# A nanobody against a calcineurin-like phosphoesterase domain

The surface covered by this binder is made of beta strands, their neighbouring loops and part of a helix. It belongs to a calcineurin-like phosphoesterase domain-containing protein from Actinomycetes, and the binder is a nanobody (VHH). All structures and binding outcomes here were computed, not measured.

Target sequence: MLDGPTRLVPVLGNHDVVRGEQDAQTAWLDRALAVPDPPGAWTIVAMHHPAFSAGAHGTDADVLDLRARWAPIFARHRVPLVLAGQVHDHQRSRPQDGVTYVVSGAAAKLRPTESQPFTAVSTSTRHFLDLAVHPDRLELRAVDQDGRLVDTVTRTRPR

Starting nanobody: EVQLQASGGGLVQAGGSLRLSCAASRSIDSFAIWGWYRQAPGKQRELVASIFGENITIYPDSVKGRFAISRDNAENTVYLQMNSLKPEDTAVYYCNTLDSGGGQFWGQGTQVTVSS

Predicted starting complex, target first:
Amino acid sequence: MLDGPTRLVPVLGNHDVVRGEQDAQTAWLDRALAVPDPPGAWTIVAMHHPAFSAGAHGTDADVLDLRARWAPIFARHRVPLVLAGQVHDHQRSRPQDGVTYVVSGAAAKLRPTESQPFTAVSTSTRHFLDLAVHPDRLELRAVDQDGRLVDTVTRTRPR
Amino acid sequence: EVQLQASGGGLVQAGGSLRLSCAASRSIDSFAIWGWYRQAPGKQRELVASIFGENITIYPDSVKGRFAISRDNAENTVYLQMNSLKPEDTAVYYCNTLDSGGGQFWGQGTQVTVSS
Repeated sequence: MLDGPTRLVPVLGNHDVVRGEQDAQTAWLDRALAVPDPPGAWTIVAMHHPAFSAGAHGTDADVLDLRARWAPIFARHRVPLVLAGQVHDHQRSRPQDGVTYVVSGAAAKLRPTESQPFTAVSTSTRHFLDLAVHPDRLELRAVDQDGRLVDTVTRTRPR
Repeated sequence: EVQLQASGGGLVQAGGSLRLSCAASRSIDSFAIWGWYRQAPGKQRELVASIFGENITIYPDSVKGRFAISRDNAENTVYLQMNSLKPEDTAVYYCNTLDSGGGQFWGQGTQVTVSS
């Protein structure tokens, strides 16, 4: 159980042929996100597989199915930020119904990255993500190995 | 099912450093979230650092720039490097993992005391 100003919701998101479990995972996710945040808390979703990716596999059938199933749930519960760590690049979506999706991989090898209509930022560079949680905002920064800022986004609370 | 063992706490003067360790009894899913939390007397437990994957870290403003979380995949261990410690950092520090589906496993706490 997470207390304090941040609630992290880990999600399986296995895009392989996992039979019969996807409906249960979806129902669980919807119920977990329906629990009201404590005052001042931020809900952040962490996924194994990206729902929005411009790179290779971003249009695979299981990724598009995951997107169709889960993106509406994130939007309905007003999740500000969804993080995925599978892909070997940094990508940030334009808001999708108020939800920002970020993909950030840890691998040593870089892969070429691409762009889709939903892509706000897409770069192939070694980096880490640094999320600062403030009472009034979330600040996400992608920082390369030289300490240079590769990307930044700020999410404020909706009115 | 998973046992977590946190260690490395102690007494340190303000401005000093400590490194906490949290070792898991078995291999943890690479996409589970590791976290360090702290609880001072009379206060609610709060997140001080979290890591998802190998390169996605989360810090509250109160520790950002002073604390650094890292993981060692070969040792099933997560570390918290705490620098520029302040008396306000005095607390019992806990590690946890969050698996897919929301399961949580907590370590026993380790006391950190920062003297002025």

Each trial made one or more substitutions in the parent, meaning the best design up to that point. Residues are numbered sequentially along each chain, not by an antibody scheme.

## The CDR2 loop and strand

Trial 1 made Phe52Trp + Glu54Asp + Ile58Val in CDR2. The starting design could not be placed reliably on the target, so the old residues had no known partners. In predicted binding, the advantage went to the parent. The variant's placement was also uncertain, and the loss could not be assigned to any one substitution.

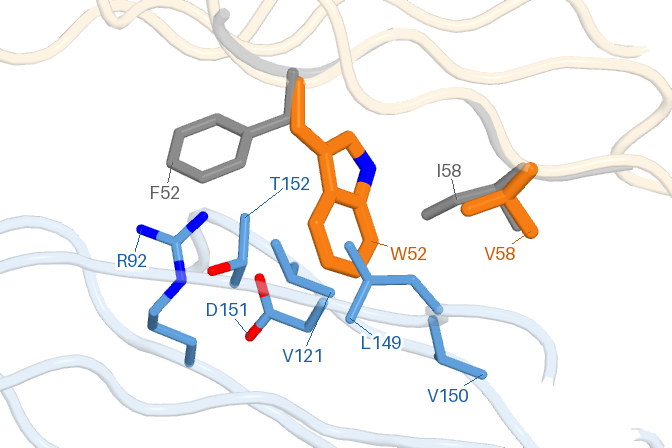
Phe52Trp and Ile58Val near target Arg92, Val121 and Leu149 to Thr152, with the old binder laid onto the new pose (old side chains gray, new ones orange, target residues blue). Throughout, dashed lines are the polar contacts of just the one model drawn; only those that persist from model to model count as bonds in the text.

Trial 2 made Ile58Phe alone, exchanging a branched side chain of unknown contacts for an aromatic ring. Predicted binding went down. No dependable binding mode emerged to explain why.

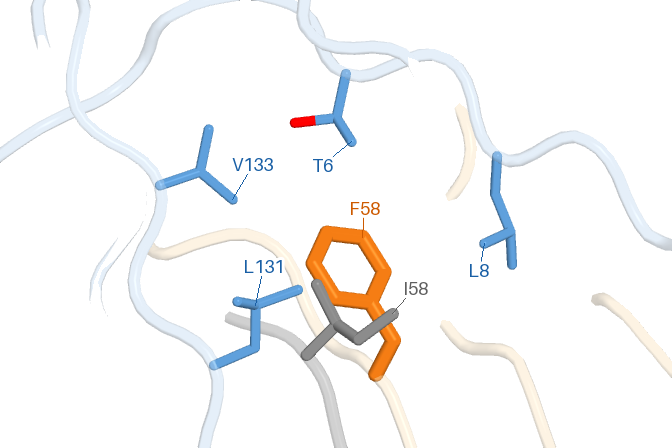
Ile58Phe with target Thr6, Leu8, Leu131 and Val133.

In trial 3, the Ile58Leu variant was built from the same unplaced parent. It was modelled as the weaker binder and had no settled position either. Since leucine differs from isoleucine only in its branching, position 58 may have depended on shape as well as hydrophobicity.

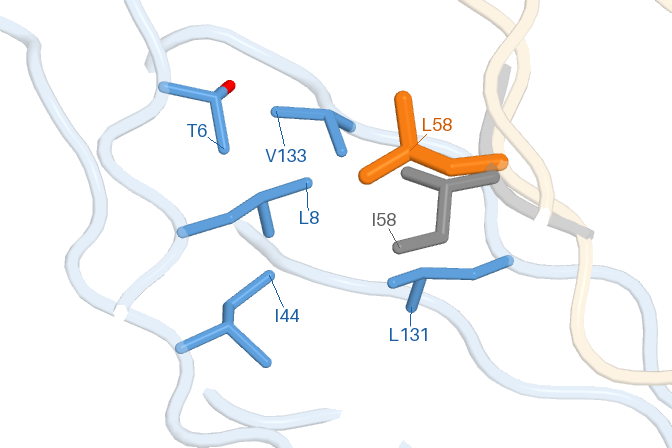
Ile58Leu with target Thr6, Leu8, Ile44, Leu131 and Val133.

Trial 4 made Ile56Arg, putting a long, charged side chain in place of another isoleucine with undefined partners. The computed comparison favored the parent. The variant's docking was too uncertain to supply a structural reason.

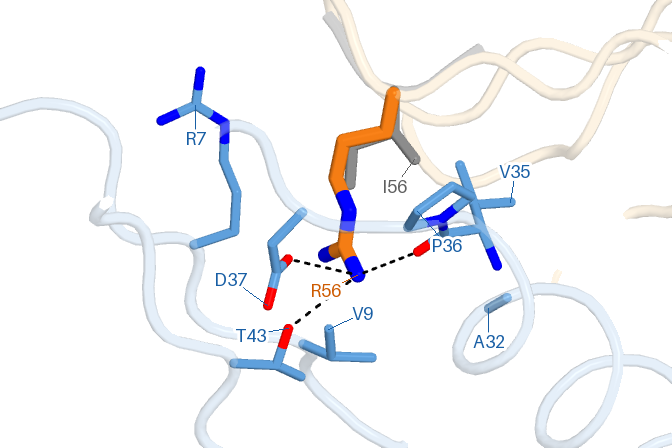
Ile56Arg near target Arg7, Val9, Val35 and Asp37, with the old binder laid onto the new pose.

## CDR3 and the tip of CDR2

Trial 5 made Leu98Met in CDR3 of the starting design, where the leucine's contacts were likewise unknown. Predicted binding went up, and the variant became the parent. The nanobody now had a credible position, with its Met98 resting against target Leu8 and Pro10. The flexible methionine may have settled more easily onto this nonpolar patch in that version of the loop.

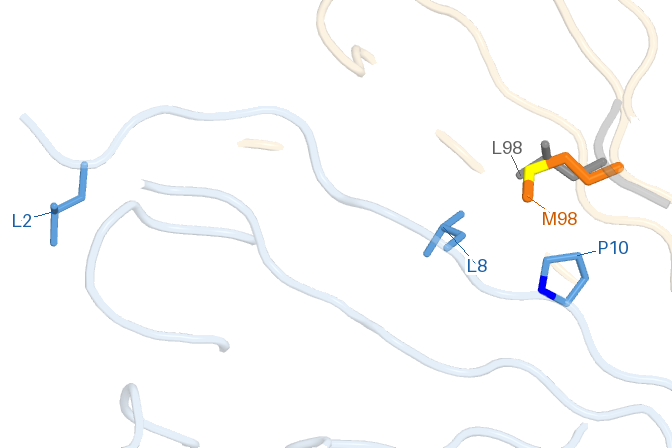
Leu98Met with target Leu2, Leu8 and Pro10.

In trial 6, Asp99Leu was built on the new parent, whose Asp99 only grazed target Pro10. The variant was predicted to be the stronger binder and was carried forward. Its Leu99 made no lasting contact with the target, and its Met98 lost the packing against target Leu8, so the contacts did not explain the gain. One possibility is that removing a charge beside a nonpolar surface helped.

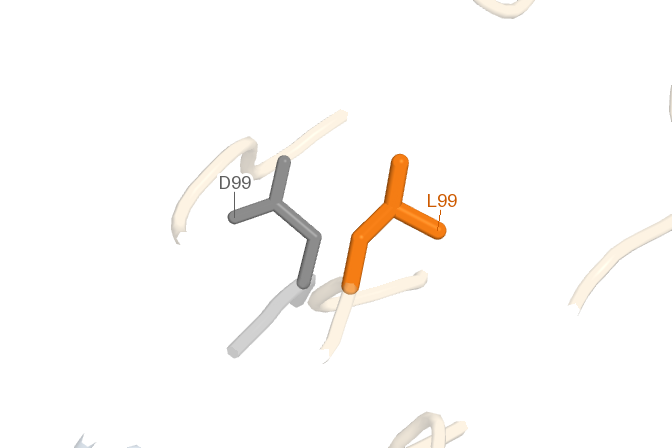
Asp99Leu, with no target residue near enough to be drawn.

Trial 7 combined Gly53Phe + Met98Leu + Gly101Met. In the parent, Gly53 had no stable partner, Met98 lay against target Pro10, and Gly101 brushed target Leu12. The advantage in predicted binding went to the variant, which became the parent with all three substitutions.

Binder Phe53 packed against target His48 and Gly85, the restored Leu98 against target Leu8 and Pro10, and Met101 against Ala24, Gln25 and Trp28 of the target helix. Elsewhere, binder Phe31 exchanged target Gln86 for Leu12, binder Ile33 picked up target Leu8, and binder Asn55 lost a hydrogen bond to the backbone of target His127. Replacing glycines with large nonpolar side chains probably buried more surface, although no substitution could be credited separately.

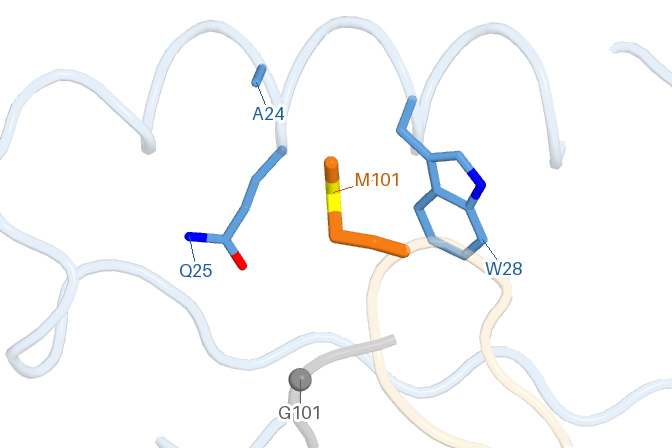
Gly101Met with target Ala24, Gln25 and Trp28, the old binder laid onto the new pose.

## CDR2 against the target's strands

Trial 8 made Ile56Thr, at an isoleucine that by then sat against target Ser104 and Leu129. Predicted binding fell sharply, and the nanobody could no longer be placed with confidence. Threonine keeps the branch but is smaller and polar. Together with the earlier arginine result, this suggested that position 56 needed a substantial nonpolar side chain.

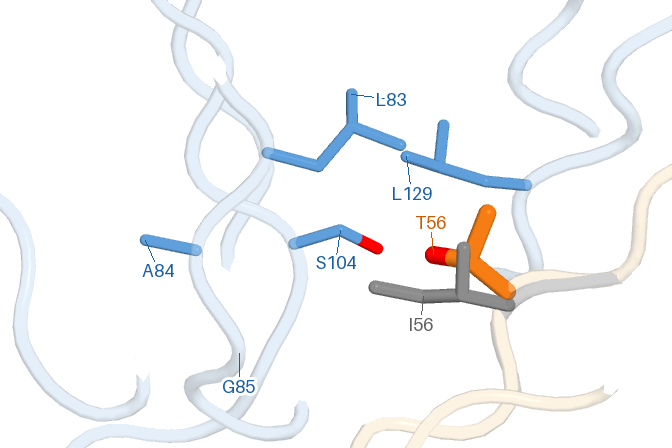
Ile56Thr near target Leu83, Ser104 and Leu129, with the variant laid onto the earlier design's pose.

In trial 9, Tyr59Leu was built from the same parent, in which the backbone of Tyr59 was hydrogen-bonded to the backbones of target Leu131 and Val133. The variant was the weaker binder in the prediction. Its Leu59 kept the bond to target Leu131 but lost the one to Val133. Tyrosine generally suits beta strands better than leucine does, and it may have held the backbone in a better shape for pairing.

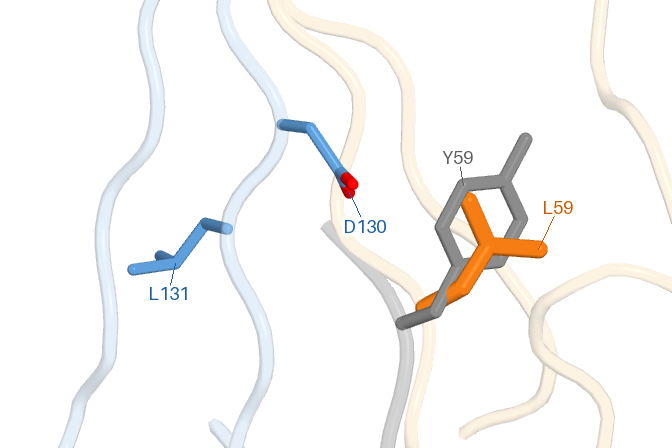
Tyr59Leu with target Asp130 and Leu131.

Trial 10 made Phe52Tyr, adding a hydroxyl to a ring that lay on target Ala46 and Leu83. In computed binding, the parent had the advantage by a wide margin. Binder Tyr52 packed against target Ala46 and Met47 and formed hydrogen bonds to the backbones of target Met47 and His48. However, binder Leu47 lost target Thr6, binder Phe53 lost target His48, and binder Asp61 lost its backbone bond to target Val133. Binder Lys64 also came near the similarly charged target Arg141. Making room for the hydroxyl probably shifted the nanobody, at a cost greater than the new hydrogen bonds repaid.

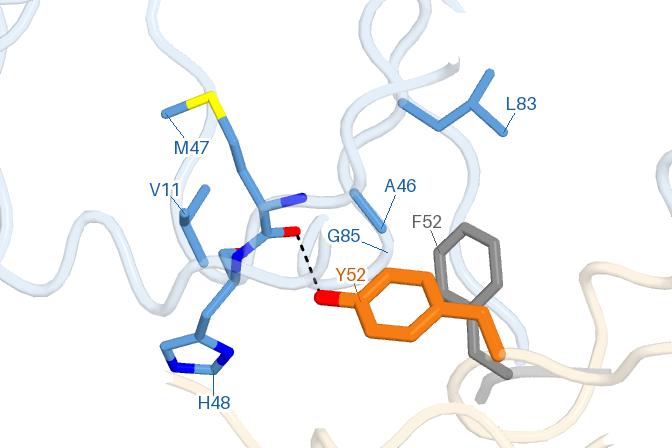
Phe52Tyr with target Ala46, Met47, His48 and Leu83.

## CDR1 and CDR3 near target Pro10 and Leu12

Trial 11 made Phe31Ser in CDR1, removing a ring that touched target Leu12 and His48. Predicted binding stayed about level, and the parent was kept. Binder Ser31 still met target His48 but no longer reached Leu12, which suggested that the ring's extra contact contributed little.

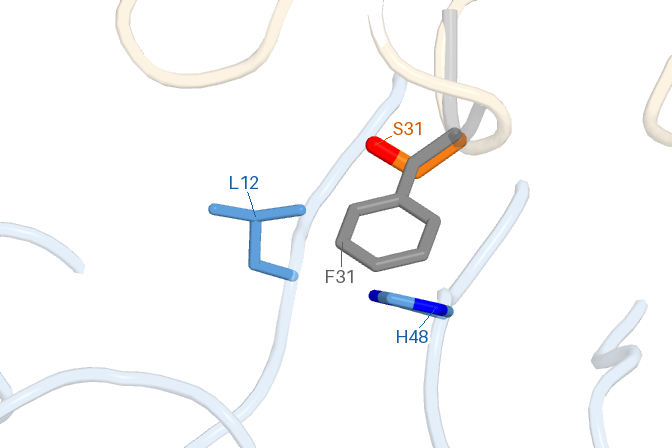
Phe31Ser with target Leu12 and His48.

In trial 12, Leu99Ile was built from the parent, whose Leu99 now just skimmed target Pro10. The variant was modelled as neither clearly stronger nor weaker and was not adopted. Its Ile99 touched target Pro10 just as lightly, while its Phe53 gained target Ala84. This fitted the idea that the absence of aspartate mattered more at position 99 than the shape of its replacement.

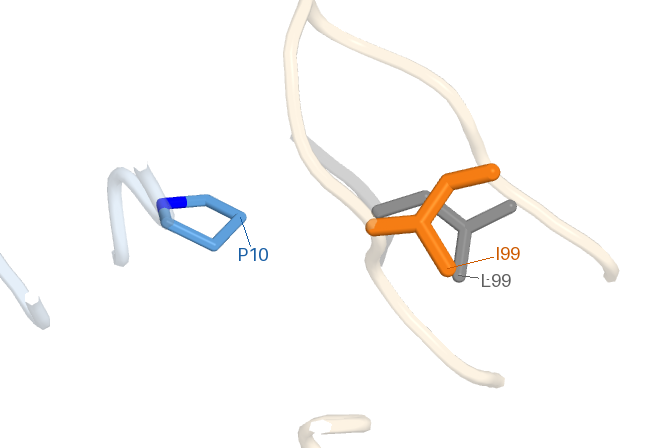
Leu99Ile with target Pro10.

## The patch around target Ala46

Trial 13 made Phe52Pro, replacing the ring on target Ala46 and Leu83 with a small residue that restricts the backbone. Predicted binding favored the variant, and it became the parent. Binder Pro52 made only slight contact with target Ala46, but the neighbouring Phe53 gained packing against target Ala46 and Ala84. Binder Asn55 gained a hydrogen bond to the backbone of target Ser104, while binder Thr57 lost one to the backbone of target Leu129. Proline may have freed space or shaped the loop so that Phe53 could settle in. A crowded site would also fit the result with tyrosine.

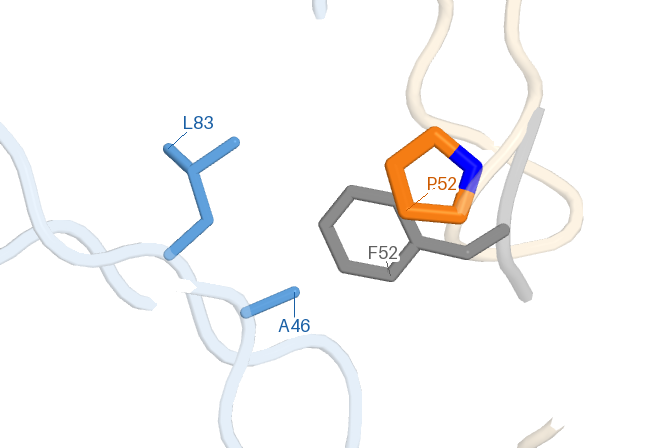
Phe52Pro with target Ala46 and Leu83.

Trial 14 made Phe31Leu, where the new parent's ring contacted target Pro10, Leu12, Ala46 and His48. Computed binding hardly moved, and the parent stayed. Binder Leu31 retained only target Leu12 and His48, and binder Tyr37 lost target Leu2. As with serine, the aromatic ring appeared dispensable.

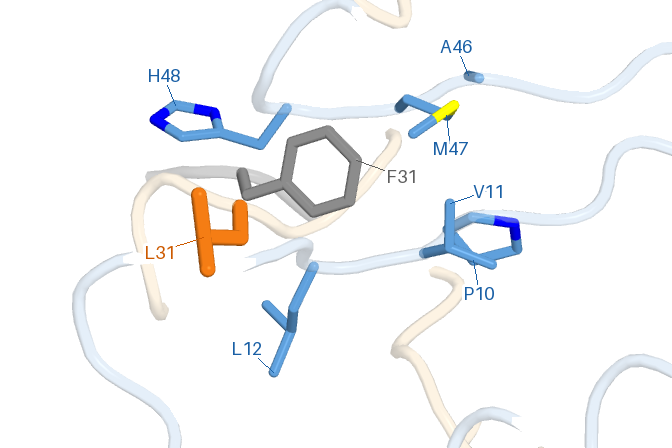
Phe31Leu with target Pro10, Leu12, Ala46 and His48.

## The paired strand edge

In trial 15, Thr57Val was built from the parent, whose Thr57 paired its backbone with target Leu129 and Leu131 and was hydrogen-bonded to target Asp130. The variant was predicted to bind about equally well and was not carried forward. Its Val57 kept the backbone pairing and, in place of the other hydrogen bond, packed against target Phe128 and Asp130. Binder Tyr37 lost target Leu2, and binder Arg45 lost its backbone bond to target Gly4. Threonine and valine are both beta-branched and suit strands, which probably preserved the pairing.

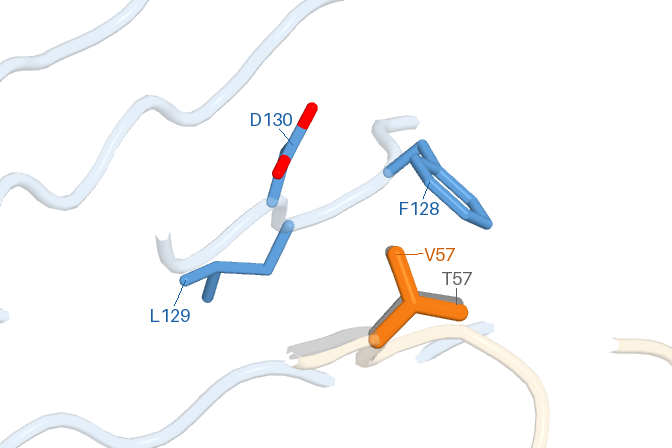
Thr57Val with target Phe128, Leu129 and Asp130.

## The whole interface

The best design came from trial 13 and differed from the start by Phe52Pro + Gly53Phe + Asp99Leu + Gly101Met. It was predicted to bind far better than the starting nanobody, with a confidently modelled interface.

Final nanobody: EVQLQASGGGLVQAGGSLRLSCAASRSIDSFAIWGWYRQAPGKQRELVASIPFENITIYPDSVKGRFAISRDNAENTVYLQMNSLKPEDTAVYYCNTLLSMGGQFWGQGTQVTVSS

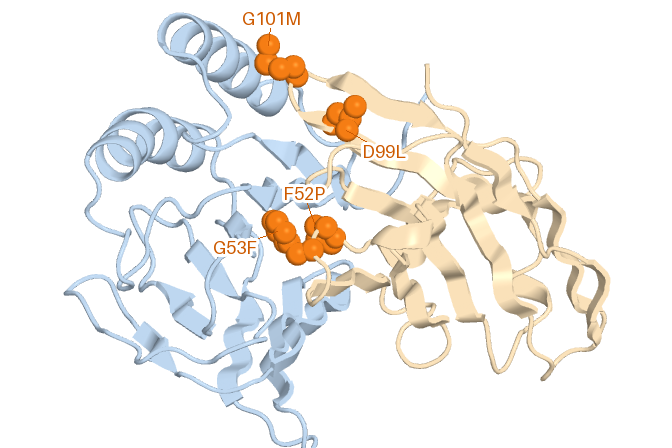
The final complex, with the target in pale blue, the binder in pale orange and the side chains that differ from the start as orange spheres.

The predictions favored a binder that combined strand pairing with broad nonpolar packing. Binder Asn55, Thr57, Tyr59 and Asp61 formed backbone bonds along target Leu129, Leu131 and Val133. Strand-forming side chains suited this stretch: isoleucine at 56 and 58, threonine or valine at 57, and tyrosine at 59. Binder Lys64 added a salt bridge to target Asp130, although its value was not tested.

For packing, the favored design placed Ile56 on target Ser104 and Leu129, Ile58 on target Leu8 and Leu131, and a nonpolar residue at 98 on target Leu8 and Pro10. It also had a compact proline at 52, an aromatic ring at 53 over target Ala46 and Leu83, and a methionine at 101 on the target helix, though the last two were never tested alone. Binder position 31 tolerated serine or leucine, and position 99 took leucine or isoleucine about equally well.

The predictions argued against a polar or charged residue at binder position 56, leucine or phenylalanine at 58, leucine at 59 and aspartate at 99. They also strongly disfavored tyrosine at 52, whose added hydrogen bonds came with lost contacts across the interface.